The target is a DUF3164 family protein from Bacteria, where DUF marks a domain of unknown function; the chain used here may be only one domain of it. The binder is a 72-residue minibinder that meets the target with two helices.

Target sequence: MAEISERGLWINNKGEEVHKDLVRPNEQIRDELVEKLCEQAKELSKTLAEFKGQAGDDIESYFNLLLQNYGLDEKKRSKKGNMTLENFSGTAKVQVAIGETLSFDEKLNVAKMKIDEYLTDITKDADPVIKTLVTKAFEVDKQGKIDAKKIFALKSYEIADPRWREAMEIIDESKKVSHVKPYIRFYTRESIEKGWKIIPLDIAGVEV
Starting binder sequence: DDYEEYEEDLREFAEFPLREFRRFVRANFRKRHSPLVREIAAFIYYFARNFLEYLSEDEQRELTRLYRDFMQ

Modelled complex:
């Protein structure tokens, strides 16, 4: 439900009380739709969070049992940053990995400016493609974050120009490690001769 | 899951460097011996290789073939 005051009045997006009769019928229908769908989505999100927690605990328990059976202890856990568990027939797998989240401080903008200076000085033949790739590498993702893999891809080939080299050094100086996020993924395949298909847990990936 | 969204962004992104490389080599084939053009081709190629795992096997072979043919 949209926010309703104790007197039964609707509260708009400015915090003002509005009599229900002054709320357009389409606005009332939209409010009911959004509230219902978001409440259903909250329940699904809660269920997914419970599964993620349970799966993580079960995988950790299995790995600890494995360590115990081979006479290893907790200090060996640092070797299990990435692991894949397959079922007996090889038609399902669980992948656990630790993902690092990298961010950049304000010096990244200086690196971008240096790159742009270089690109301005070279010929038109270089400008359209390299400039396009640089622009795309510096675009934020759907979460508004700079993508470290795309930025570091710029360094894969060493362009022989002092301005480019300086920019790459500034990128390295701007780098910050934000946090480490583990992930768990689930895959199936029809047979060992087929490719893996991820089991989608996001609404965009799920088939209707 | 934030990491699955990140991987999806990379999958959507991965075709872009390959597409740009195709356009570049086609447009610049006559100039492929120019030192500047060769440096640009190398830059695009090595940039694109960072995203190979998100390309089909056919696309991966295409990337390698285009680079080999252009740089020979």
């Amino acid at each position: 439900m949209a926010e309703i005051s104790e007197r039964g009045l609707w509260i708009n997006n400015k915090g003002e009380e509005v009599h229900k009769d002054l709320v357009r019928p389409n606005e009332q229908i939209r409010d009911e739709l959004v509230e219902k769908l978001c409440e259903q989505a909250k329940e699904l999100s809660k269920t997914l969070a419970e599964f993620k927690g349970q799966a993580g605990d079960d995988i950790e328990s299995y790995f600890n049992l494995l360590l115990q059976n081979y006479g290893l202890d907790e200090k060996k856990r640092s070797k299990k940053g990435n692991m894949t568990l397959e079922n007996f027939s090889g038609t399902a797998k669980v992948q656990v990995a630790i993902g690092e989240t990298l961010s950049f401080d304000e010096k990244l903008n200086v690196a971008k400016m240096k790159i742009d200076e270089y690109l301005t000085d070279i010929t038109k033949d270089a400008d359209p493609v390299i400039k396009t790739l640089v622009t795309k590498a510096f675009e934020v993702d759907k979460q508004g974050k700079i993508d470290a893999k795309k930025i570091f891809a710029l360094k894969s080939y060493e362009i022989a120009d002092p301005r480019w080299r300086e920019a790459m050094e500034i990128i390295d100086e701007s780098k910050k490690v934000s946090h480490v996020k583990p992930y768990i993924r689930f895959y199936t395949r029809e047979s060992i001769e087929k490719g893996w298909k991820i089991i989608p847990l996001d609404i965009a990936g799920v088939e209707v | 899951d934030d990491y699955e969204e990140y991987e999806e962004d990379l999958r959507e992104f991965a075709e872009f460097p390959l597409r740009e490389f195709r356009r570049f080599v086609r447009a610049n084939f006559r100039k492929r011996h120019s030192p500047l053009v060769r440096e640009i081709a190398a830059f695009i190629y090595y940039f694109a290789r960072n995203f190979l795992e998100y390309l089909s096997e056919d696309e991966q072979r295409e990337l390698t073939r285009l680079y080999r043919d252009f740089m020979q």

The site on the target is mostly helical, with loops and a short stretch of strand at its edges. Its center is greasy: Val129, Ile130, Leu133, Ala137, Ala153, Leu154 and Trp164, with Tyr157 and Ile159 in a nearby loop. Charged residues lie among and around these, with Lys136, Lys149 and Lys150 basic and Asp127 and Asp147 acidic. In the starting design, helix 1 of the binder places Phe13, Phe16 and Phe24 on the target, while helix 2 contributes Phe43, Ile44, Phe47 and Phe51. Polar contacts supplement them: Tyr6 hydrogen-bonds to the target's Asp147, and Asn50 to its Ser156.

All structures and outcomes described here are computed, not measured. In each round, mutations are made to the template, the best design so far, and the result is compared with it.

Round 1 tests N28K + Y46V. With this pair, predicted binding holds steady, and the template stays as it is. Residue 28, near the end of helix 1, goes from no steady contact to a marginal one with the target's Ala126 and Asp127. On helix 2, Val46 rests against Ser156 and Tyr157 just as Tyr46 does. The smaller aliphatic side chain probably still covers enough of this spot to serve.

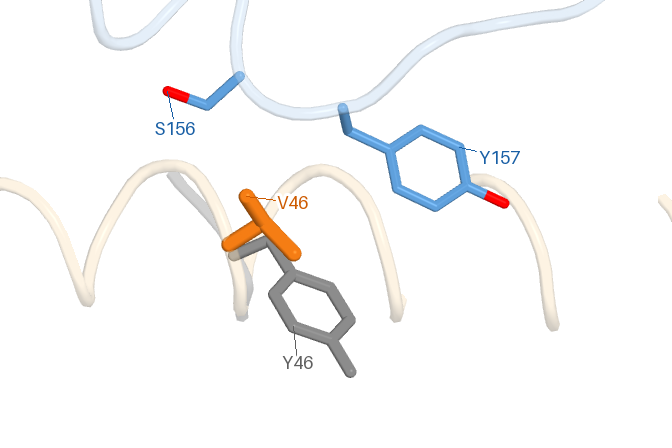
Close-up of Y46V beside the target's Ser156 and Tyr157, with the old side chain in gray, the new one in orange and the target's residues in blue. Here and below, any dashes link polar atoms that lie close in one sampled model; the discussion ignores those that don't recur across predictions.

Round 2 tests Y3D + F47Y. Put simply, the pair is predicted to make the binder stick to the target more tightly, and both mutations enter the template. Near the start of helix 1, Tyr3 gives up its packing against the target's Tyr183, and Asp3 finds no steady partner. In helix 2, Phe47 lies on Leu133, Ala137, Ala153 and Leu154; Tyr47 keeps the last two and adds a hydrogen bond to the backbone of Lys150. That bond is a plausible source of the gain, since tyrosine keeps the aromatic ring while adding a polar group, but the pair is not separated here.

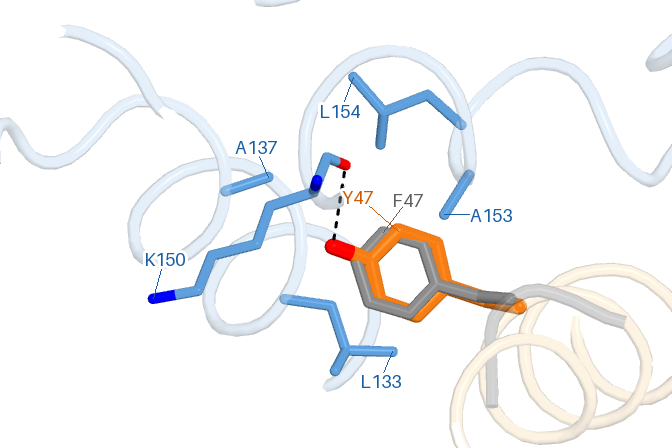
Close-up of F47Y with the target's Leu133, Ala137, Lys150, Ala153 and Leu154.

Round 3 tests E7Q + F43Y. This variant is predicted to lose affinity, and the template is unchanged. Residue 7 has no steady contact before or after. Phe43, in the middle of helix 2, sits among the target's Ile130, Leu154, Tyr157, Ile159 and Trp164. Tyr43 keeps all five, regains Leu133 and adds a hydrogen bond to the backbone of Leu154, so its own contacts do not explain the loss. Elsewhere, Pro17, Leu36 and Glu39 each lose a hydrophobic contact, which may matter more.

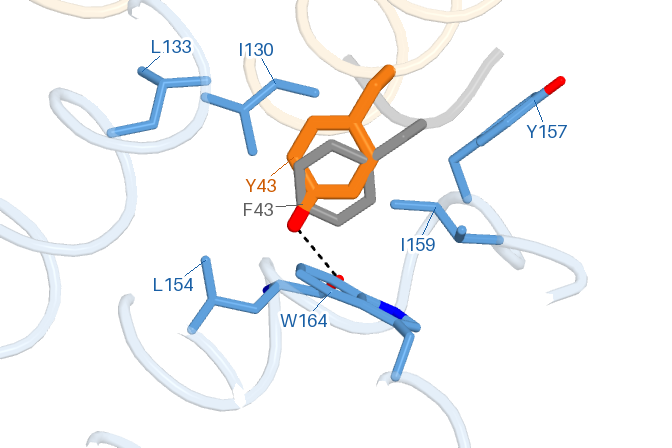
Close-up of F43Y with the target's Ile130, Leu133, Leu154, Tyr157, Ile159 and Trp164.

Round 4 tests Y6W + F13K. After this pair, the binder is expected to bind more loosely, so neither mutation is kept. Tyr6, on helix 1, both packs against and hydrogen-bonds to the target's Asp147; Trp6 only grazes Tyr183 and Arg185. Lys13 stays against Lys150 and forms a salt bridge with Asp147, yet it also brings a positive charge up to a lysine. The likely cost is the lost Tyr6 contact together with that crowding of like charges. The hydrogen bond from Tyr47 to Lys150 disappears as well.

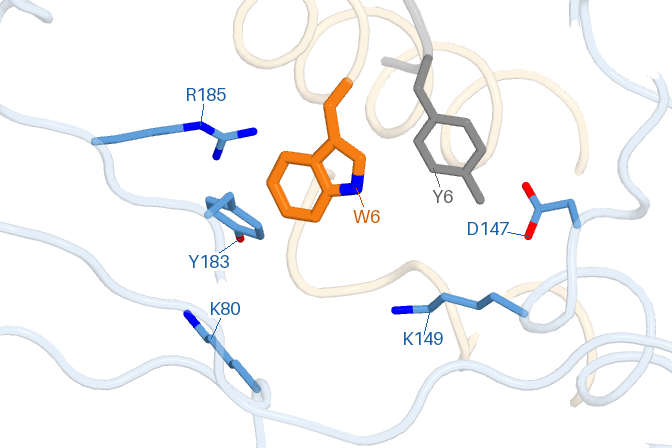
Close-up of Y6W with the target's Lys80, Asp147, Lys149, Tyr183 and Arg185.

Round 5 tests F13A + I44R. The effect on the binder's predicted hold on the target is a much looser one, and the template stands. Phe13 packs on the target's Lys150, and Ile44, on helix 2, fills a spot between Val129 and Leu133. The model gives no trustworthy placement for the variant, so its new contacts cannot be read. A reasonable inference is that a large charged arginine suits the greasy Val129 and Leu133 poorly, while alanine is too short to replace the phenylalanine.

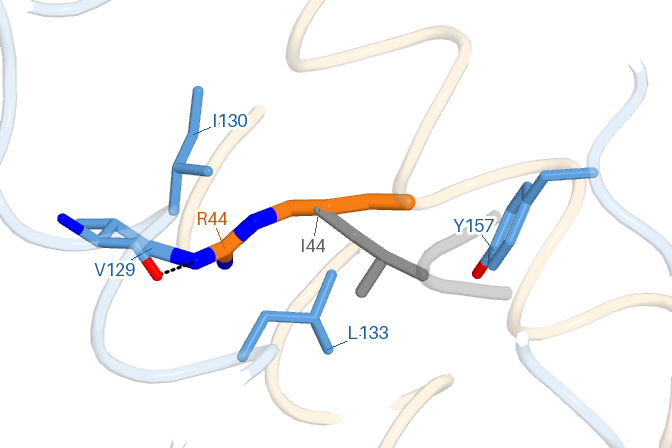
Close-up of I44R with the target's Val129, Ile130, Leu133 and Tyr157.

Round 6 tests L36S + Y47D. With these two mutations, predicted binding weakens greatly, and both are dropped. Leu36, at the start of helix 2, touches the target's Ile122, a contact a small polar serine is poorly suited to make. Tyr47 packs on Ala153 and Leu154 and bonds to the backbone of Lys150; aspartate has no ring to cover those two residues. The variant's placement is too uncertain to show what replaces these contacts, or which change costs more.

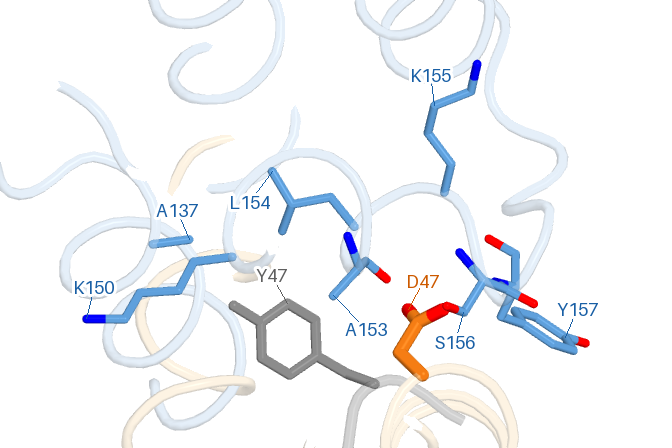
Close-up of Y47D, laid onto the earlier design's pose, with the target's Ala137, Lys150, Ala153, Leu154, Lys155, Ser156 and Tyr157.

Round 7 tests D3Y + L10M. Put simply, this pair is predicted to make the binder hold the target more tightly, and the template takes on both, which returns residue 3 to its original tyrosine. Tyr3 only lightly touches the target's Tyr183 and Arg185. On helix 1, Leu10 packs on Lys149, and Met10 reaches both Lys149 and Lys150. The longer, flexible methionine may cover more of the lysine side chains, though the gain cannot be assigned to either mutation alone.

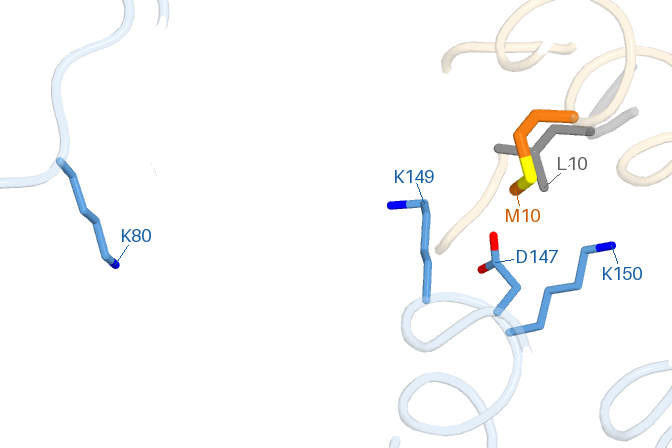
Close-up of L10M with the target's Lys80, Asp147, Lys149 and Lys150.

Round 8 tests F13M, a single mutation. The variant is predicted to lose a great deal of affinity, and Phe13 stays in the template. Phe13 packs on the target's Lys136 and Lys150, whereas Met13 keeps only Lys150. Nearby, Tyr6 loses its contacts with Asp147 and Met10 lets go of Lys150. The aromatic ring at residue 13 therefore seems to matter beyond its own contacts, perhaps by helping this stretch of helix 1 sit properly.

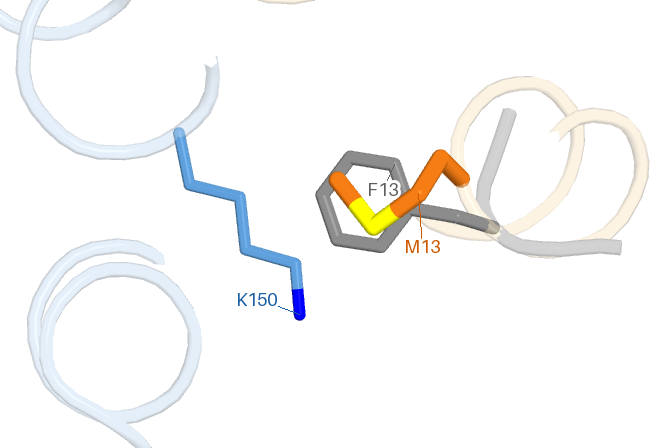
Close-up of F13M, with the old binder laid onto the new pose, near the target's Lys150.

Round 9 tests A42R + F43Y. After this pair, the binder is expected to bind far more loosely, and the template does not change. Ala42, on helix 2, packs on the target's Tyr157; Arg42 does too and adds a hydrogen bond to it. Tyr43 again keeps every contact of Phe43 and bonds to the backbone of Leu154. On paper the interface gains, so the listed contacts do not account for the drop.

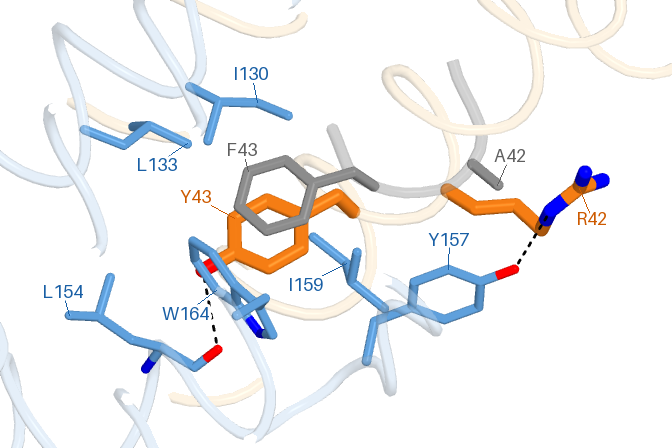
Close-up of F43Y and A42R with the target's Ile130, Leu133, Leu154, Tyr157, Ile159 and Trp164.

Round 10 tests Y46W alone. The effect on the predicted hold is neither tighter nor looser, and the template keeps Tyr46. Trp46 packs on the target's Ser156 and Tyr157, the same two residues as before. The larger ring apparently adds no useful new contact.

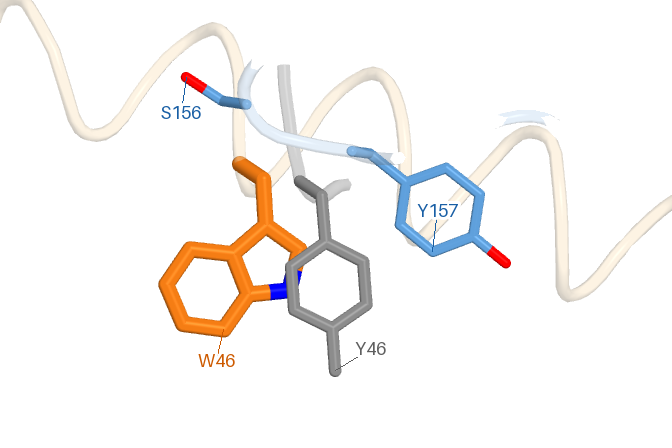
Close-up of Y46W with the target's Ser156 and Tyr157.

Round 11 tests E39L + I44L. With this pair, predicted binding weakens greatly, and neither mutation is carried forward. Glu39, on helix 2, packs on the target's Tyr157 and hydrogen-bonds to the backbone of Ala160, a bond leucine's side chain cannot make. Ile44 packs on Val129 and Leu133; leucine is similarly greasy but shaped differently. The variant has no dependable placement, so the share of each mutation stays open.

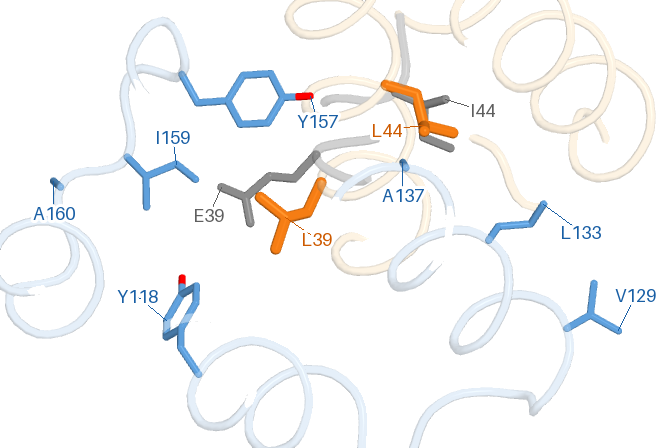
Close-up of E39L and I44L with the target's Tyr118, Val129, Leu133, Ala137, Tyr157, Ile159 and Ala160.

Round 12 tests E5Y + E53M. Put simply, the pair is predicted to make the binder stick far less tightly, and the template remains. Glu5, on helix 1, forms a salt bridge with the target's Lys142, which Tyr5 merely brushes. Glu53, toward the end of helix 2, lies close to Lys149, while Met53 only grazes Asn82. The binder also shifts on the target, and Tyr6 loses its hydrogen bond to Asp147. Removing two negative charges near lysines is a likely part of the cost.

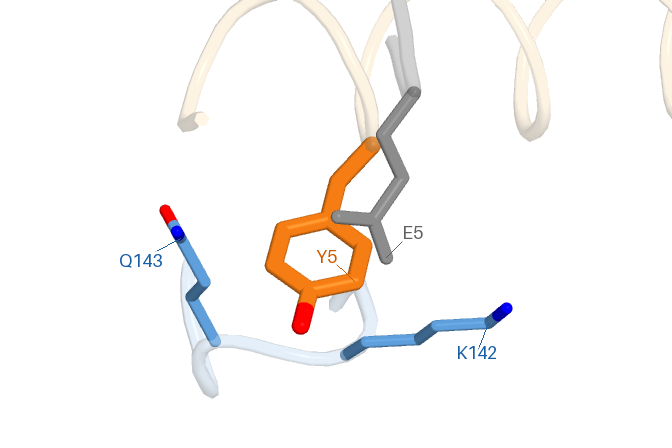
Close-up of E5Y, with the old binder laid onto the new pose, near the target's Lys142 and Gln143.

Round 13 tests V25A alone. The variant is predicted to gain affinity, and Ala25 joins the template. Residue 25, on helix 1, has no steady target contact before or after, so any benefit must be indirect. The one new contact is a hydrogen bond from Asn28 to the target's Asp127. Whether the smaller side chain brings this about is not clear from the contacts.

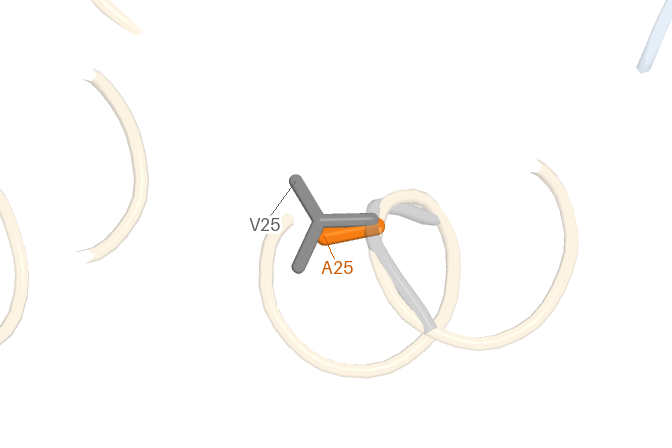
Close-up of V25A, with the old binder laid onto the new pose and no target residue near enough to be drawn.

Round 14 tests E7Q + F51L. After this pair, the binder is expected to bind much more loosely, so Glu7 and Phe51 stay. Residue 7 again touches nothing steadily. Phe51, on helix 2, packs on the target's Lys149, Lys150 and Ala153, and Leu51 holds none of them. The smaller, ringless side chain probably falls short of this surface. Asn28 and Asn50 also lose hydrogen bonds.

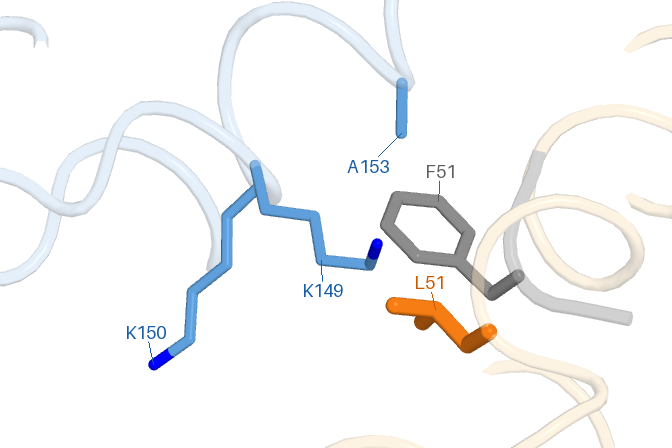
Close-up of F51L with the target's Lys149, Lys150 and Ala153.

Round 15 tests E4Q + N50I. The effect on the predicted hold is a looser one, and the template is kept. Residue 4 has no steady contact in either form. Asn50, on helix 2, packs on the target's Ala153 and hydrogen-bonds to Ser156, while its backbone bonds to Lys149. Ile50 packs on all three residues but makes no hydrogen bond. New backbone bonds from Tyr46 and Tyr47 to Ser156 apparently do not make up for that lost polar pairing.

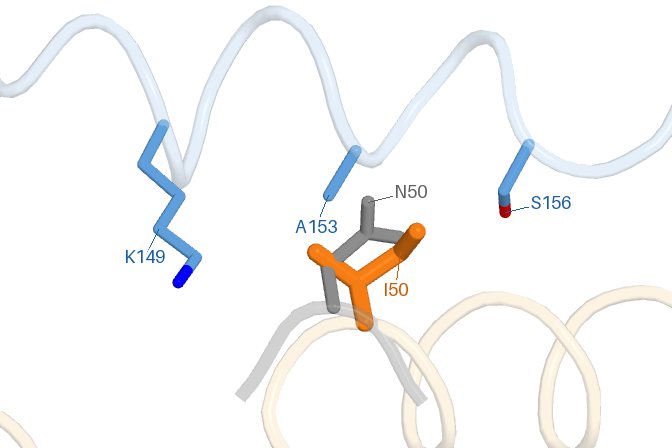
Close-up of N50I with the target's Lys149, Ala153 and Ser156.

Round 16 tests P17D + Y47M. With these mutations, predicted binding weakens greatly, and both are left out. Pro17, on helix 1, packs on the target's Leu133, a poor neighbor for a charged aspartate. Met47 is greasy but lacks the hydroxyl through which Tyr47 bonds to the backbone of Lys150. No reliable placement is available for the variant, so these remain inferences from what is lost.

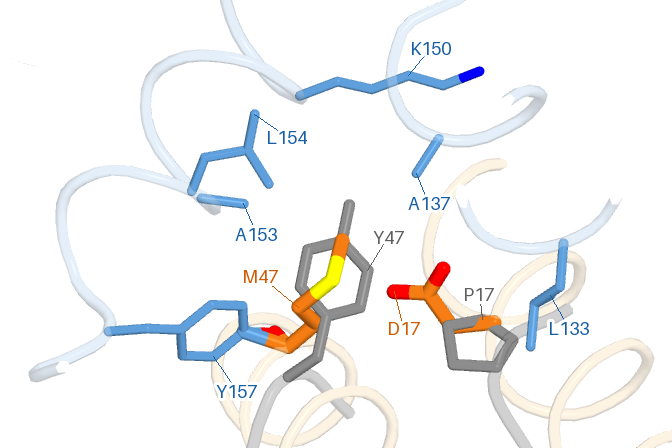
Close-up of Y47M and P17D with the target's Leu133, Ala137, Lys150, Ala153, Leu154 and Tyr157.

Round 17 tests Y6D + A42L. Put simply, the pair is predicted to make the binder stick less tightly, and the template is unchanged. Asp6 loses Tyr6's packing and hydrogen bond at the target's Asp147 and instead sits near Asp141, where like charges repel. Leu42 still packs on Tyr157. Asp9 gains a salt bridge with Lys150 but also comes close to Asp147, so the added negative charge is a mixed blessing at best.

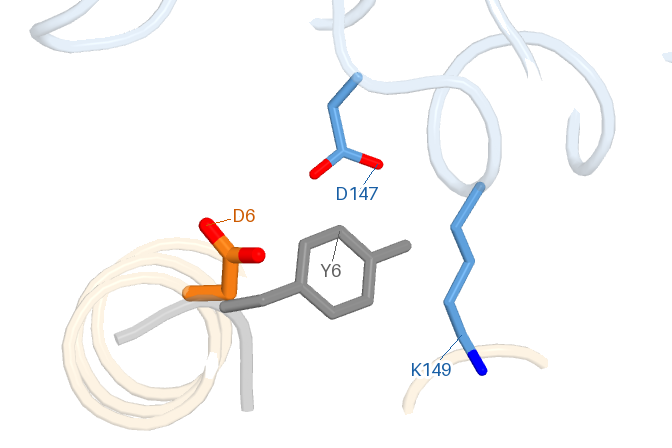
Close-up of Y6D with the target's Asp147 and Lys149.

Round 18 tests F16S + L36F. The variant is predicted to lose affinity, and neither mutation is adopted. Phe16, on helix 1, covers the target's Thr132, Leu133 and Lys136; Ser16 reaches only Lys136. Phe36 packs on Ile122 as well as the Ala126 that Leu36 touches. The extra contact at residue 36 apparently does not offset the ring lost at residue 16. The salt bridge from Arg23 to Asp127 is lost too.

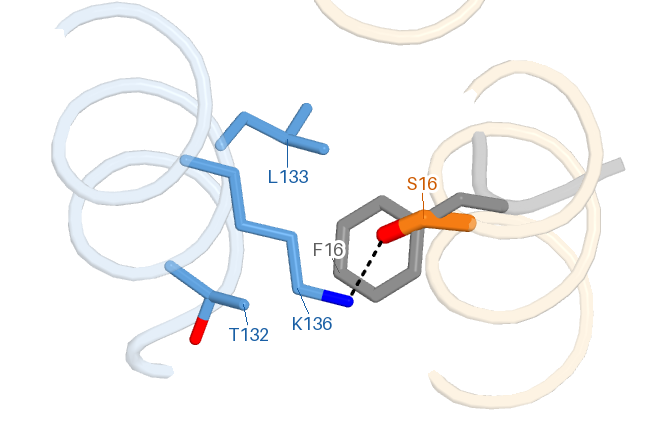
Close-up of F16S with the target's Thr132, Leu133 and Lys136.

The best design is therefore the template from round 13, which differs from the start by L10M, V25A and F47Y. It is predicted to bind far better than the starting design, and its modelled interface is confident.

Final binder sequence: DDYEEYEEDMREFAEFPLREFRRFARANFRKRHSPLVREIAAFIYYYARNFLEYLSEDEQRELTRLYRDFMQ

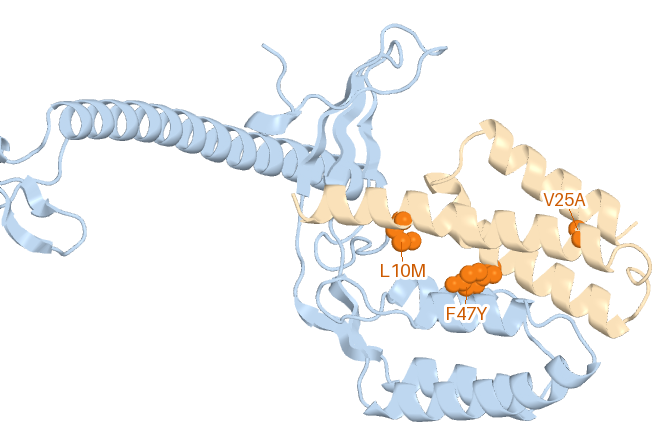
The whole final complex, with the target in pale blue, the binder in pale orange and the side chains that differ from the start as orange spheres.

Taken together, the predictions favor a binder that lays two helices over the target's greasy center and meets the charged residues around it with matched polar groups. On helix 1, residue 13 should be phenylalanine: methionine alone costs much, and alanine and lysine fare badly in pairs. Phe16 and Pro17 appear to belong against Leu133, though each is tested only alongside another change. Tyr6 suits Asp147 better than tryptophan or aspartate seems to, with the same caveat.

On helix 2, residue 47 favors tyrosine, which combines a ring for Ala153 and Leu154 with a hydrogen bond to the backbone of Lys150; aspartate and methionine both appear in much weaker pairs. Residue 44 favors isoleucine against Val129 and Leu133, residue 43 phenylalanine, and residue 51 phenylalanine over the lysines. Asn50 and Glu39 seem worth keeping for their hydrogen bonds, and Glu5 for its salt bridge with Lys142. All of these rest on paired changes, so the share of each is uncertain.

Some positions are forgiving or unresolved. Residue 46 accepts tyrosine, tryptophan or, in a pair, valine. Residue 3 changes in both directions within improved pairs, so its preference is unknown. Residue 25 favors alanine over valine without touching the target. The changes to avoid are charge or small polar groups against the greasy center, the loss of aromatic rings that cover it, and negative charge near Asp141 and Asp147. An added contact is no guarantee either: Tyr43 and Arg42 both gain hydrogen bonds in variants predicted to bind worse.